# Shaping a minibinder against a PIN domain-containing protein

The target is a PIN domain-containing protein, and the sequence used here may be a single domain of it. The site spans several helices and nearby loops, with hydrophobic side chains bordered by polar and charged ones.

Target sequence: MSESNIQRPTLLFDTTVLSHFARADRLDVLSDLVIAERCGTTEVVKHELRQGTAQYPALADALDLSWLDIIPLESAEALVSFAKWARRMGMGDRNLGEASVFAAAEQCGGTVITDDRDAVRVGRAHGIDVHGTVWLLAGACRNGKLTEVSASTLIDTLRATNMRLPCTGAEFGSFVRAHGLL

Starting minibinder, 67 residues: MESLREFWIELFLKVIAKKLGMTVEEIKEMIKNGKIEELIEYMEDYFSKEFVELAAEFMEEYLEKMQ

Co-folded model of the target and the binder:
């Protein structure tokens, strides 16, 4: 069990996580929390973020992050994987970004960061390592990059953008200990 | 204005074009001119059956949207 954590070279972010950090004006905080990681997303997610700028101009800040690699879907195998994931998650326009991130994780073995409960369930059922934002914040606390007080504040700031998270800031400490994250 | 579905179709066309040594515009022109079956036969030498089936569906969808 413990050896699987040593073999995780990258974090792969979905549209929702990037969107809410952008809307909360906390992309620089996210950058600091993951600076030691190789972080990526897909060109489908980038396209979704660009489309979202019509409603939320702040999403433009997520389009050109120097710390976030954009993984192209350039092979027949990647596109077949993408189509398979899209089917698993329901074939709607809103699911394409998530499907592309899972396809990328299938190819490179990275951990998917998403807070969509259905995506977590489906991804795990098909062998993908999937975690939410609170897991990421707990890891930052463990590594000394974030205090628990700061993580609690950040959660409430993200929730103020209507981000769906499994706990409030006040609940963070008890939540992460109940789930073995600290 | 490009929908996410149109963006997805474009990704397929890029992969096809690269493998066949064509541009995406050349692939689109063949689709427009009713040459999807010709493309499929050519592709069967280079791609898996699963990829060809998916690509055929997207090429037909692309043609229908142009009409």
């Amino acid at each position: 069990m413990s050896e699987s954590n040593i073999q995780r070279p990258t974090l792969l972010f979905d549209t929702t996580v990037l969107s809410h950090f952008a809307r909360a004006d906390r992309l620089d905080v996210l950058s600091d929390l993951v600076i030691a990681e190789r972080c990526g997303t897909t060109e489908v997610v980038k396209h979704e973020l660009r489309q979202g700028t019509a409603q939320y101009p702040a999403l433009a800040d997520a389009l050109d992050l120097s710390w976030l690699d954009i993984i192209p879907l350039e092979s027949a195998e990647a596109l077949v994987s993408f189509a398979k994931w899209a089917r698993r998650m329901g074939m709607g326009d809103r699911n394409l970004g998530e499907a592309s991130v899972f396809a990328a994780a299938e190819q490179c073995g990275g951990t998917v960061i998403t807070d969509d409960r259905d995506a977590v369930r489906v991804g795990r059922a098909h062998g993908i390592d999937v975690h939410g934002t609170v897991w990421l914040l707990a890891g930052a606390c463990r590594n000394g990059k974030l205090t628990e007080v700061s993580a609690s504040t950040l959660i409430d700031t993200l929730r103020a953008t209507n981000m769906r998270l499994p706990c409030t800031g006040a609940e963070f400490g008890s939540f992460v200990r109940a789930h073995g994250l600290l | 204005m490009e929908s996410l579905r149109e963006f997805w179709i474009e990704l397929f066309l890029k992969v096809i074009a690269k493998k066949l040594g064509m541009t995406v515009e050349e692939i689109k022109e063949m689709i427009k001119n009713g040459k999807i079956e010709e493309l499929i036969e050519y592709m069967e030498d280079y791609f898996s059956k699963e990829f060809v089936e998916l690509a055929a569906e997207f090429m037909e969808e692309y043609l229908e949207k142009m009409q």

The binder's first helix lies across target residues including Val44, Leu79, Phe82 and Leu96, while its fourth helix meets target Ala76, Leu79, Val80 and Ala83. All structures and binding changes here are computed, not measured in a laboratory. Each mutant is compared with the reference, meaning the best design so far.

## The N-terminal loop and helix 4

Binder Glu2, in the opening loop, makes a backbone hydrogen bond to target Gln51. Is E2A worth making?

Prediction: Not for binding, where little change is expected. Ala2 keeps that bond and adds another to target His47. Backbone bonds need no particular side chain, which may explain the tolerance. The reference keeps Glu2.

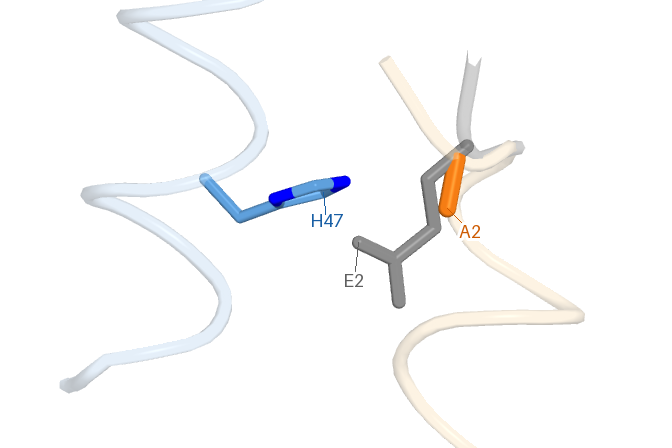
E2A beside target His47, with the old side chain in gray, the new one in orange and the target in blue. The close-ups each come from a single predicted structure, whose polar contacts are dashed; the text counts only contacts that most of the models share.

Binder Phe51, in helix 4, rests on target Ala76, Leu79 and Val80. Is the F51V mutant the better binder?

Prediction: No, it is predicted to be far worse. Val51 no longer reaches Leu79, and binder Val15 and Leu54 lose target Ala76 and Val80, respectively. Valine is probably too small to fill the space.

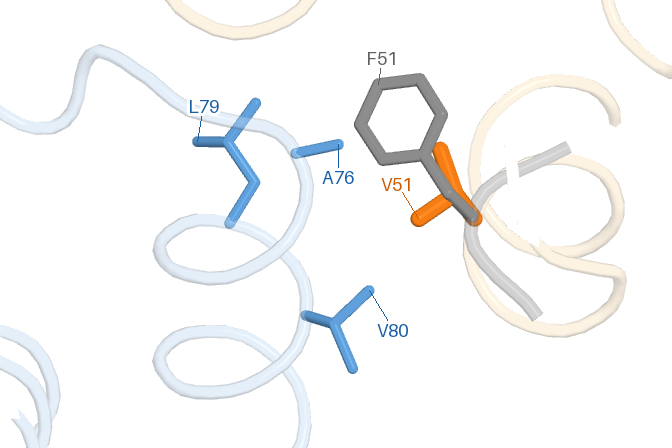
F51V with target Ala76, Leu79 and Val80.

What does F51Y, which adds a hydroxyl to the ring on that same patch, do to affinity?

Prediction: It lowers modelled affinity sharply. Tyr51 touches the same target residues, so the contacts do not explain the drop, though a hydroxyl may be costly to bury there.

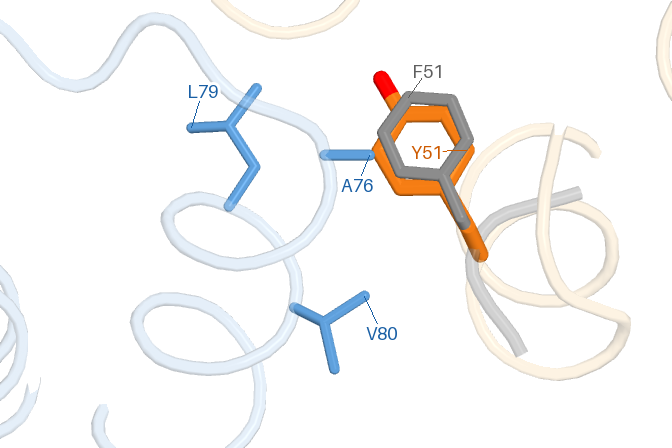
F51Y with target Ala76, Leu79 and Val80.

## Along helix 1

Binder Leu11 lies against target Leu79. What happens to affinity when L11K is introduced?

Prediction: Computed affinity falls. Lys11 retains Leu79 and forms salt bridges with target Glu43 and Glu74, but binder Leu4, Trp8 and Val15 lose some packing. The bridges apparently fail to repay the cost of placing a charge beside hydrophobic surface.

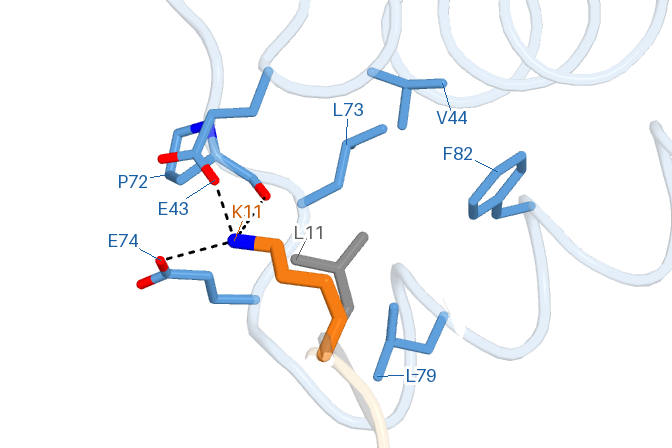
L11K among target residues including Glu43, Glu74 and Leu79.

Binder Phe12 also touches target Leu79. Could F12Y strengthen binding?

Prediction: Yes, stronger binding is expected, and this mutant becomes the reference. Tyr12 keeps the packing and hydrogen-bonds to the Leu79 backbone, while binder Leu11 gains target Leu73. The hydroxyl probably helps because it finds a partner without sacrificing the ring's contact.

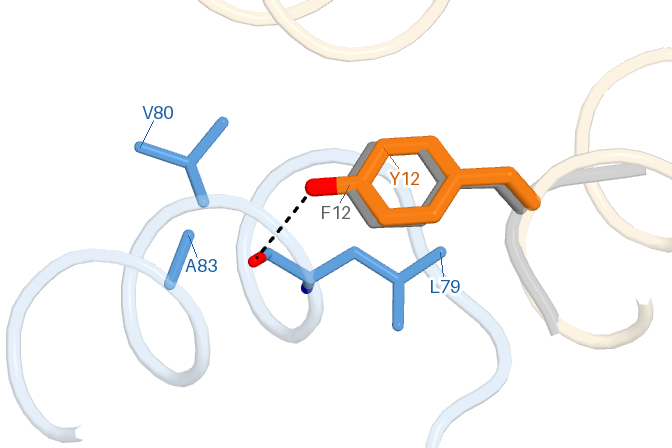
F12Y with target Leu79, Val80 and Ala83.

Binder Phe7 sits against target Glu43, Val44 and His47. Is F7Y worthwhile?

Prediction: Probably not, as binding is predicted to fall steeply. Tyr7 loses His47, and binder Glu2 loses its backbone bond to target Gln51. This hydroxyl gains no hydrogen bond to the target and may simply crowd the ring's position.

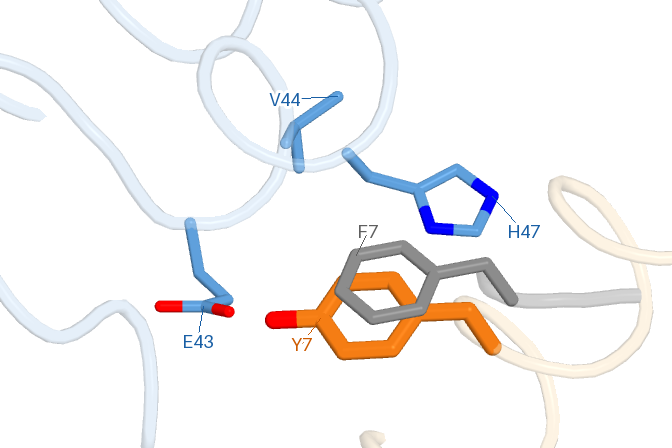
F7Y with target Glu43, Val44 and His47.

Binder Val15 nestles against target Glu74, Ser75, Ala76 and Leu79. Does V15I make a better binder?

Prediction: No, a much worse one is predicted. Ile15 loses Ala76 while keeping the others, suggesting that even one extra carbon is hard to accommodate.

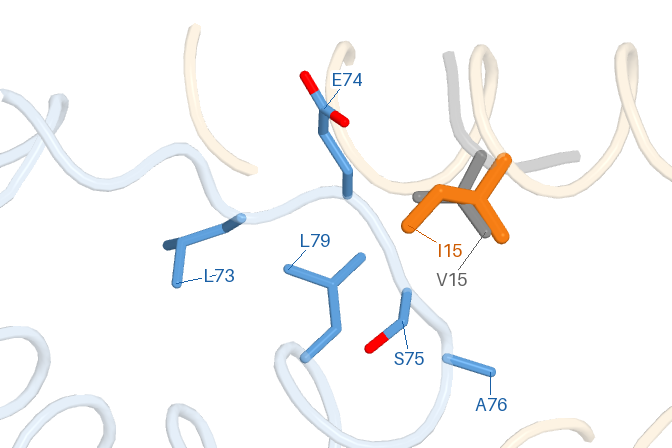
V15I beside target Leu73 through Ala76 and Leu79.

Binder Lys18 only grazes target Glu74. What does K18S do to affinity?

Prediction: It leaves predicted affinity about the same. Ser18 has no lasting contact with the target, so the lysine probably contributes little. The substitution is not carried forward.

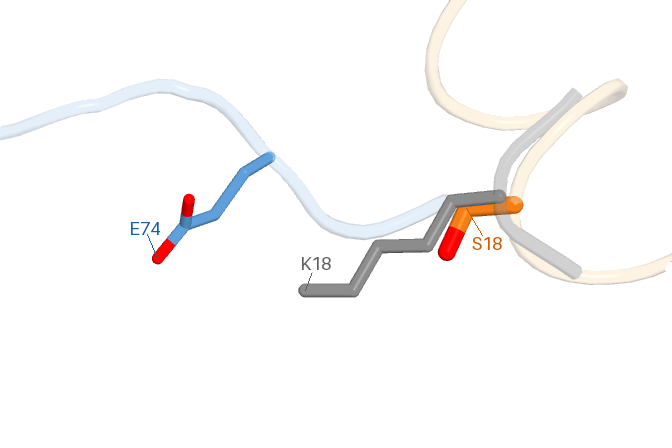
K18S near target Glu74.

## Helix 4 at the hydrophobic patch

Binder Phe51 covers target Ala76, Leu79 and Val80 in the Tyr12 reference too. What happens to affinity with F51L?

Prediction: Computed affinity drops greatly. The mutant cannot be placed reliably on the target, leaving no contacts to interpret. Hydrophobicity alone seems insufficient here.

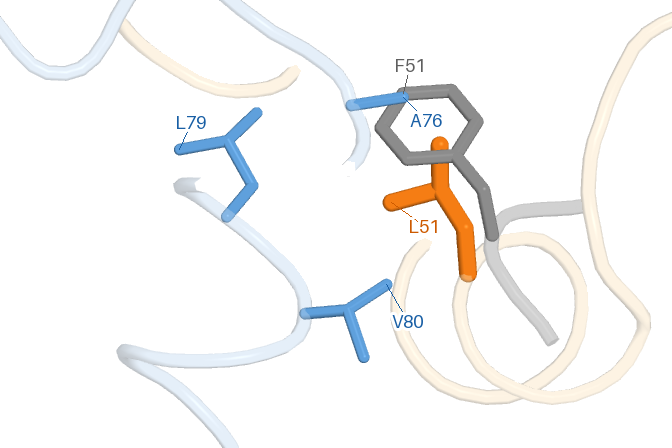
F51L with target Ala76, Leu79 and Val80.

Could F51W, which offers those same target residues a larger ring system, boost binding?

Prediction: No, binding is expected to weaken severely. Again the bound arrangement is uncertain. With smaller, larger and more polar replacements all faring badly, the position appears to need phenylalanine's particular shape and nonpolar character.

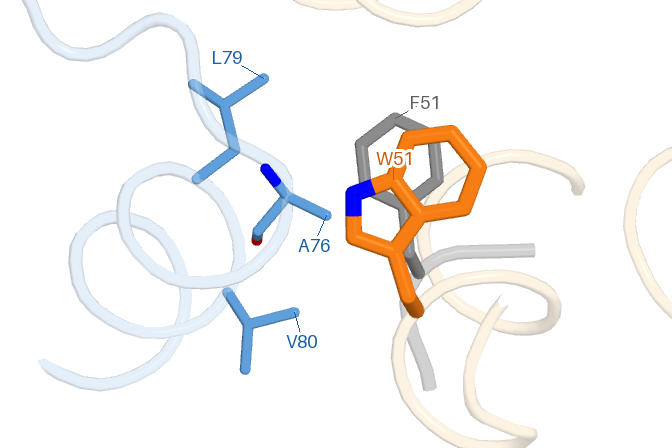
F51W with target Ala76, Leu79 and Val80.

## The polar borders

Binder Arg5, early in helix 1, just brushes target Asp93. Is R5A worth making?

Prediction: Probably, yes. A gain in binding is predicted, and R5A joins F12Y in the reference. Ala5 makes no persistent target contact, but binder Phe7 gains target Phe82 and Leu96, and binder Leu11 also reaches Phe82. Meanwhile, binder Leu4 leaves target His47 and Glu48, and binder Glu2 releases target Gln51. The benefit may be indirect, with helix 1 settling toward more hydrophobic surface.

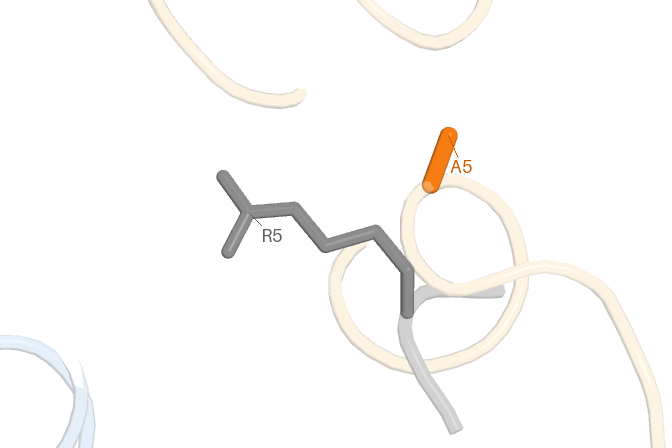
R5A, with the old binder laid onto the new pose and no target residue near enough to draw.

Binder Glu50, in helix 4, now touches target Val80 and Lys84, forming a salt bridge with the lysine. Is E50M the better binder?

Prediction: No, it is predicted to be much worse. Met50 retains only Val80, although binder Phe7 picks up target Val44. Losing the charge pair is the likely cost.

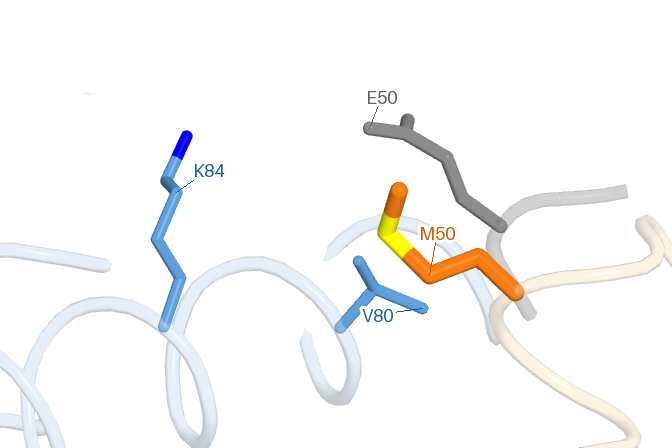
E50M with target Val80 and Lys84.

Binder Glu2 has no stable target contact in this reference. What does E2M do to affinity?

Prediction: Modelled affinity is essentially unchanged, and the reference stands. Met2 is equally unengaged, though binder Phe7 gains target Val44. As with alanine, the side chain at this loop position seems to matter little.

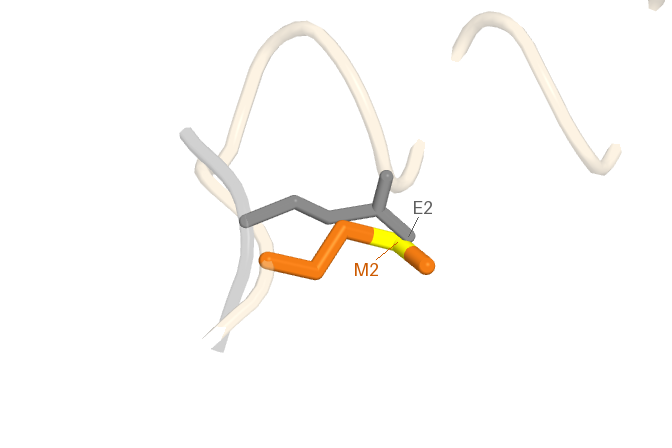
E2M, with no target residue near enough to draw.

## The target-facing side of helix 1

Binder Val15 now contacts target Ala76 and Leu79. What happens to affinity when V15Y is introduced?

Prediction: Predicted affinity falls a long way. Tyr15 adds target Glu74 and Ser75 and a hydrogen bond to the Ala76 backbone. However, binder Phe7 trades target Phe82 and Leu96 for Val44 and His47, and binder Trp8 loses target Ala83. The bulky ring probably gains local contacts at the expense of packing along the helix.

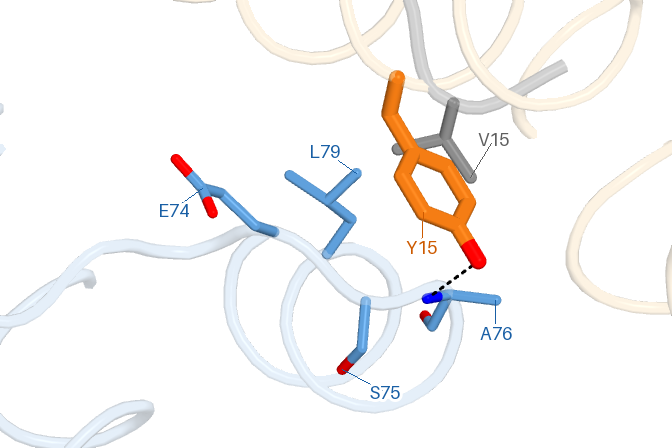
V15Y with target Glu74, Ser75, Ala76 and Leu79.

Binder Leu4 leans on target Asp93. Could L4T tighten binding?

Prediction: No, far weaker binding is expected. Thr4 hydrogen-bonds to target Gln51 and touches target Leu96, but the binder shifts. Its Phe7 leaves target Phe82 and Leu96, and its Trp8 leaves target Ala83. The new polar contact may favor a less well packed position.

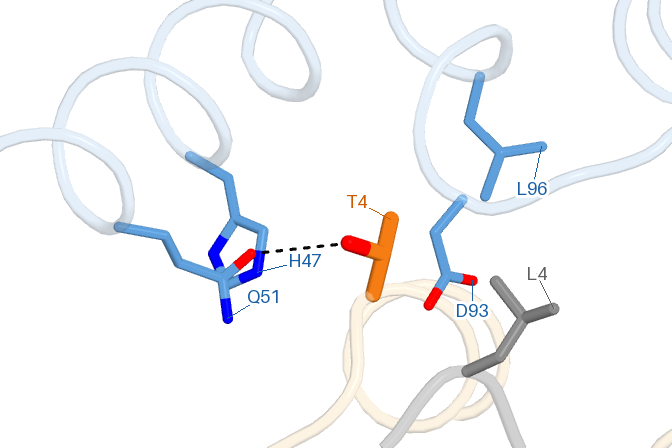
L4T with target His47, Gln51, Asp93 and Leu96, the old binder laid onto the new pose.

Binder Trp8 spans target Phe82, Ala83, Ala86 and Leu96. Is W8H worth trying?

Prediction: Probably not, since binding is predicted to fall. His8 keeps only Phe82 and Leu96. The binder moves, its Phe7 losing those same target residues and its Phe58 losing Ala83. The smaller, more polar ring likely covers this surface less well.

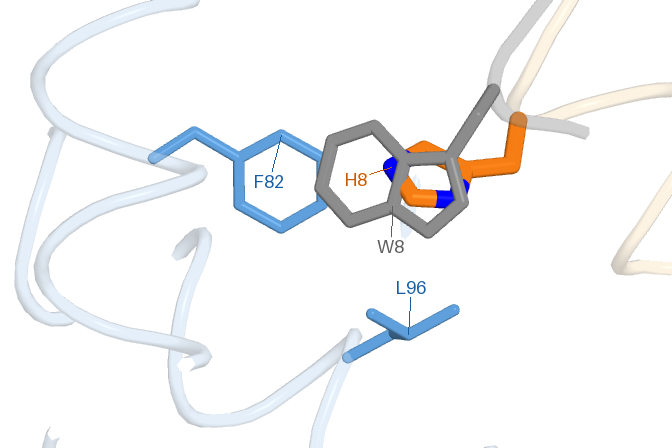
W8H with target Phe82 and Leu96, the old binder laid onto the new pose.

Binder Tyr12 presses against target Leu79 and hydrogen-bonds to its backbone. Is Y12V the better binder?

Prediction: No, it is predicted to be far worse. Val12 still touches Leu79 but cannot make the bond. The binder repositions, with its Phe7 and Leu11 both losing target Phe82. The ring and the hydroxyl probably both matter, although this substitution removes them together.

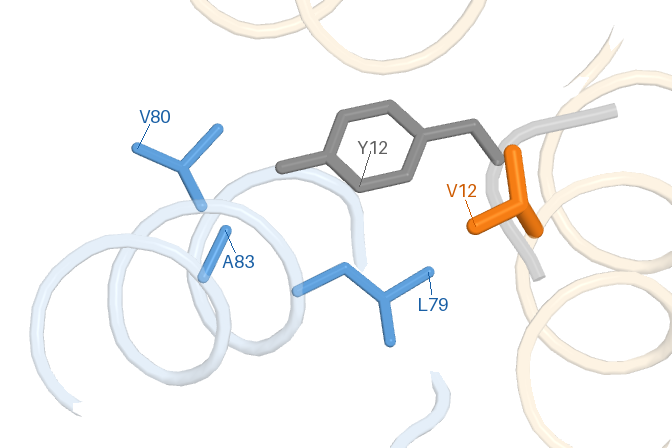
Y12V with target Leu79, Val80 and Ala83.

Binder Val15 meets target Ala76 and Leu79 with a wholly nonpolar side chain. What does the similarly sized V15T do to affinity?

Prediction: It lowers computed affinity greatly. Thr15 keeps Leu79 and hydrogen-bonds to the target's Glu74 backbone, but loses Ala76. Binder Leu11 loses target Leu79, and binder Phe7 loses target Phe82 and Leu96. Together with isoleucine and tyrosine, this suggests that the position needs both compactness and nonpolar character.

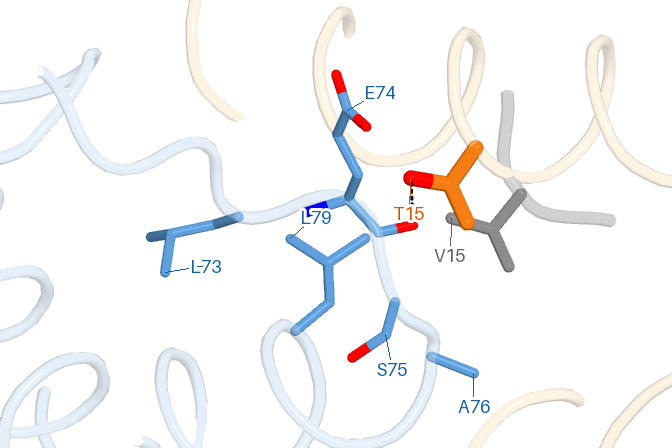
V15T beside target Leu73 through Ala76 and Leu79.

## The interface as a whole

The best design carries F12Y/R5A and is predicted to bind far better than the starting design, with a confidently modelled interface.

Final sequence: MESLAEFWIELYLKVIAKKLGMTVEEIKEMIKNGKIEELIEYMEDYFSKEFVELAAEFMEEYLEKMQ

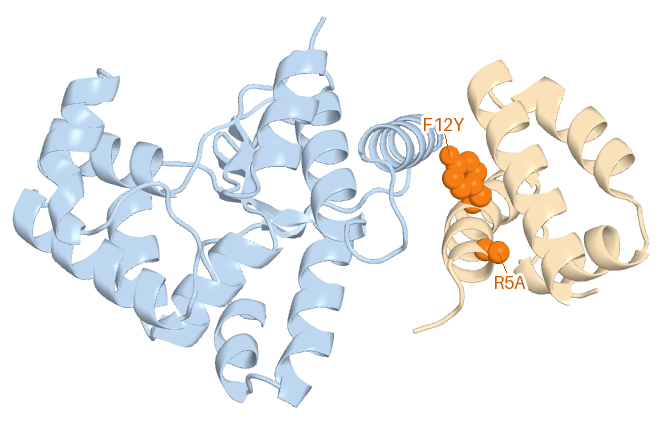
The final complex, with the target in pale blue, the binder in pale orange and the F12Y/R5A side chains as orange spheres.

The predictions favor close hydrophobic packing over target Ala76, Leu79, Val80, Phe82, Ala83 and Leu96. On binder helix 1, that means aromatic Phe7 and Trp8, aliphatic Leu4 and Leu11, compact Val15, and Tyr12 with its hydrogen bond to the target backbone. Alanine is preferred to arginine at binder position 5, while positions 2 and 18 tolerate the substitutions tried.

On binder helix 4, the predictions favor phenylalanine at position 51 and glutamate at position 50, opposite target Lys84. Binder Phe47, Leu54 and Phe58 add packing, and binder Glu57 pairs with target Arg87, but no mutant tests their importance.

The changes to avoid, by these predictions, are resizing binder Val15 or Phe51, shrinking Trp8 or Tyr12, removing the charge of Glu50, and adding polar groups at binder positions 4, 7, 11, 15 or 51. A new hydrogen bond or salt bridge appears worth pursuing only when the surrounding hydrophobic packing survives.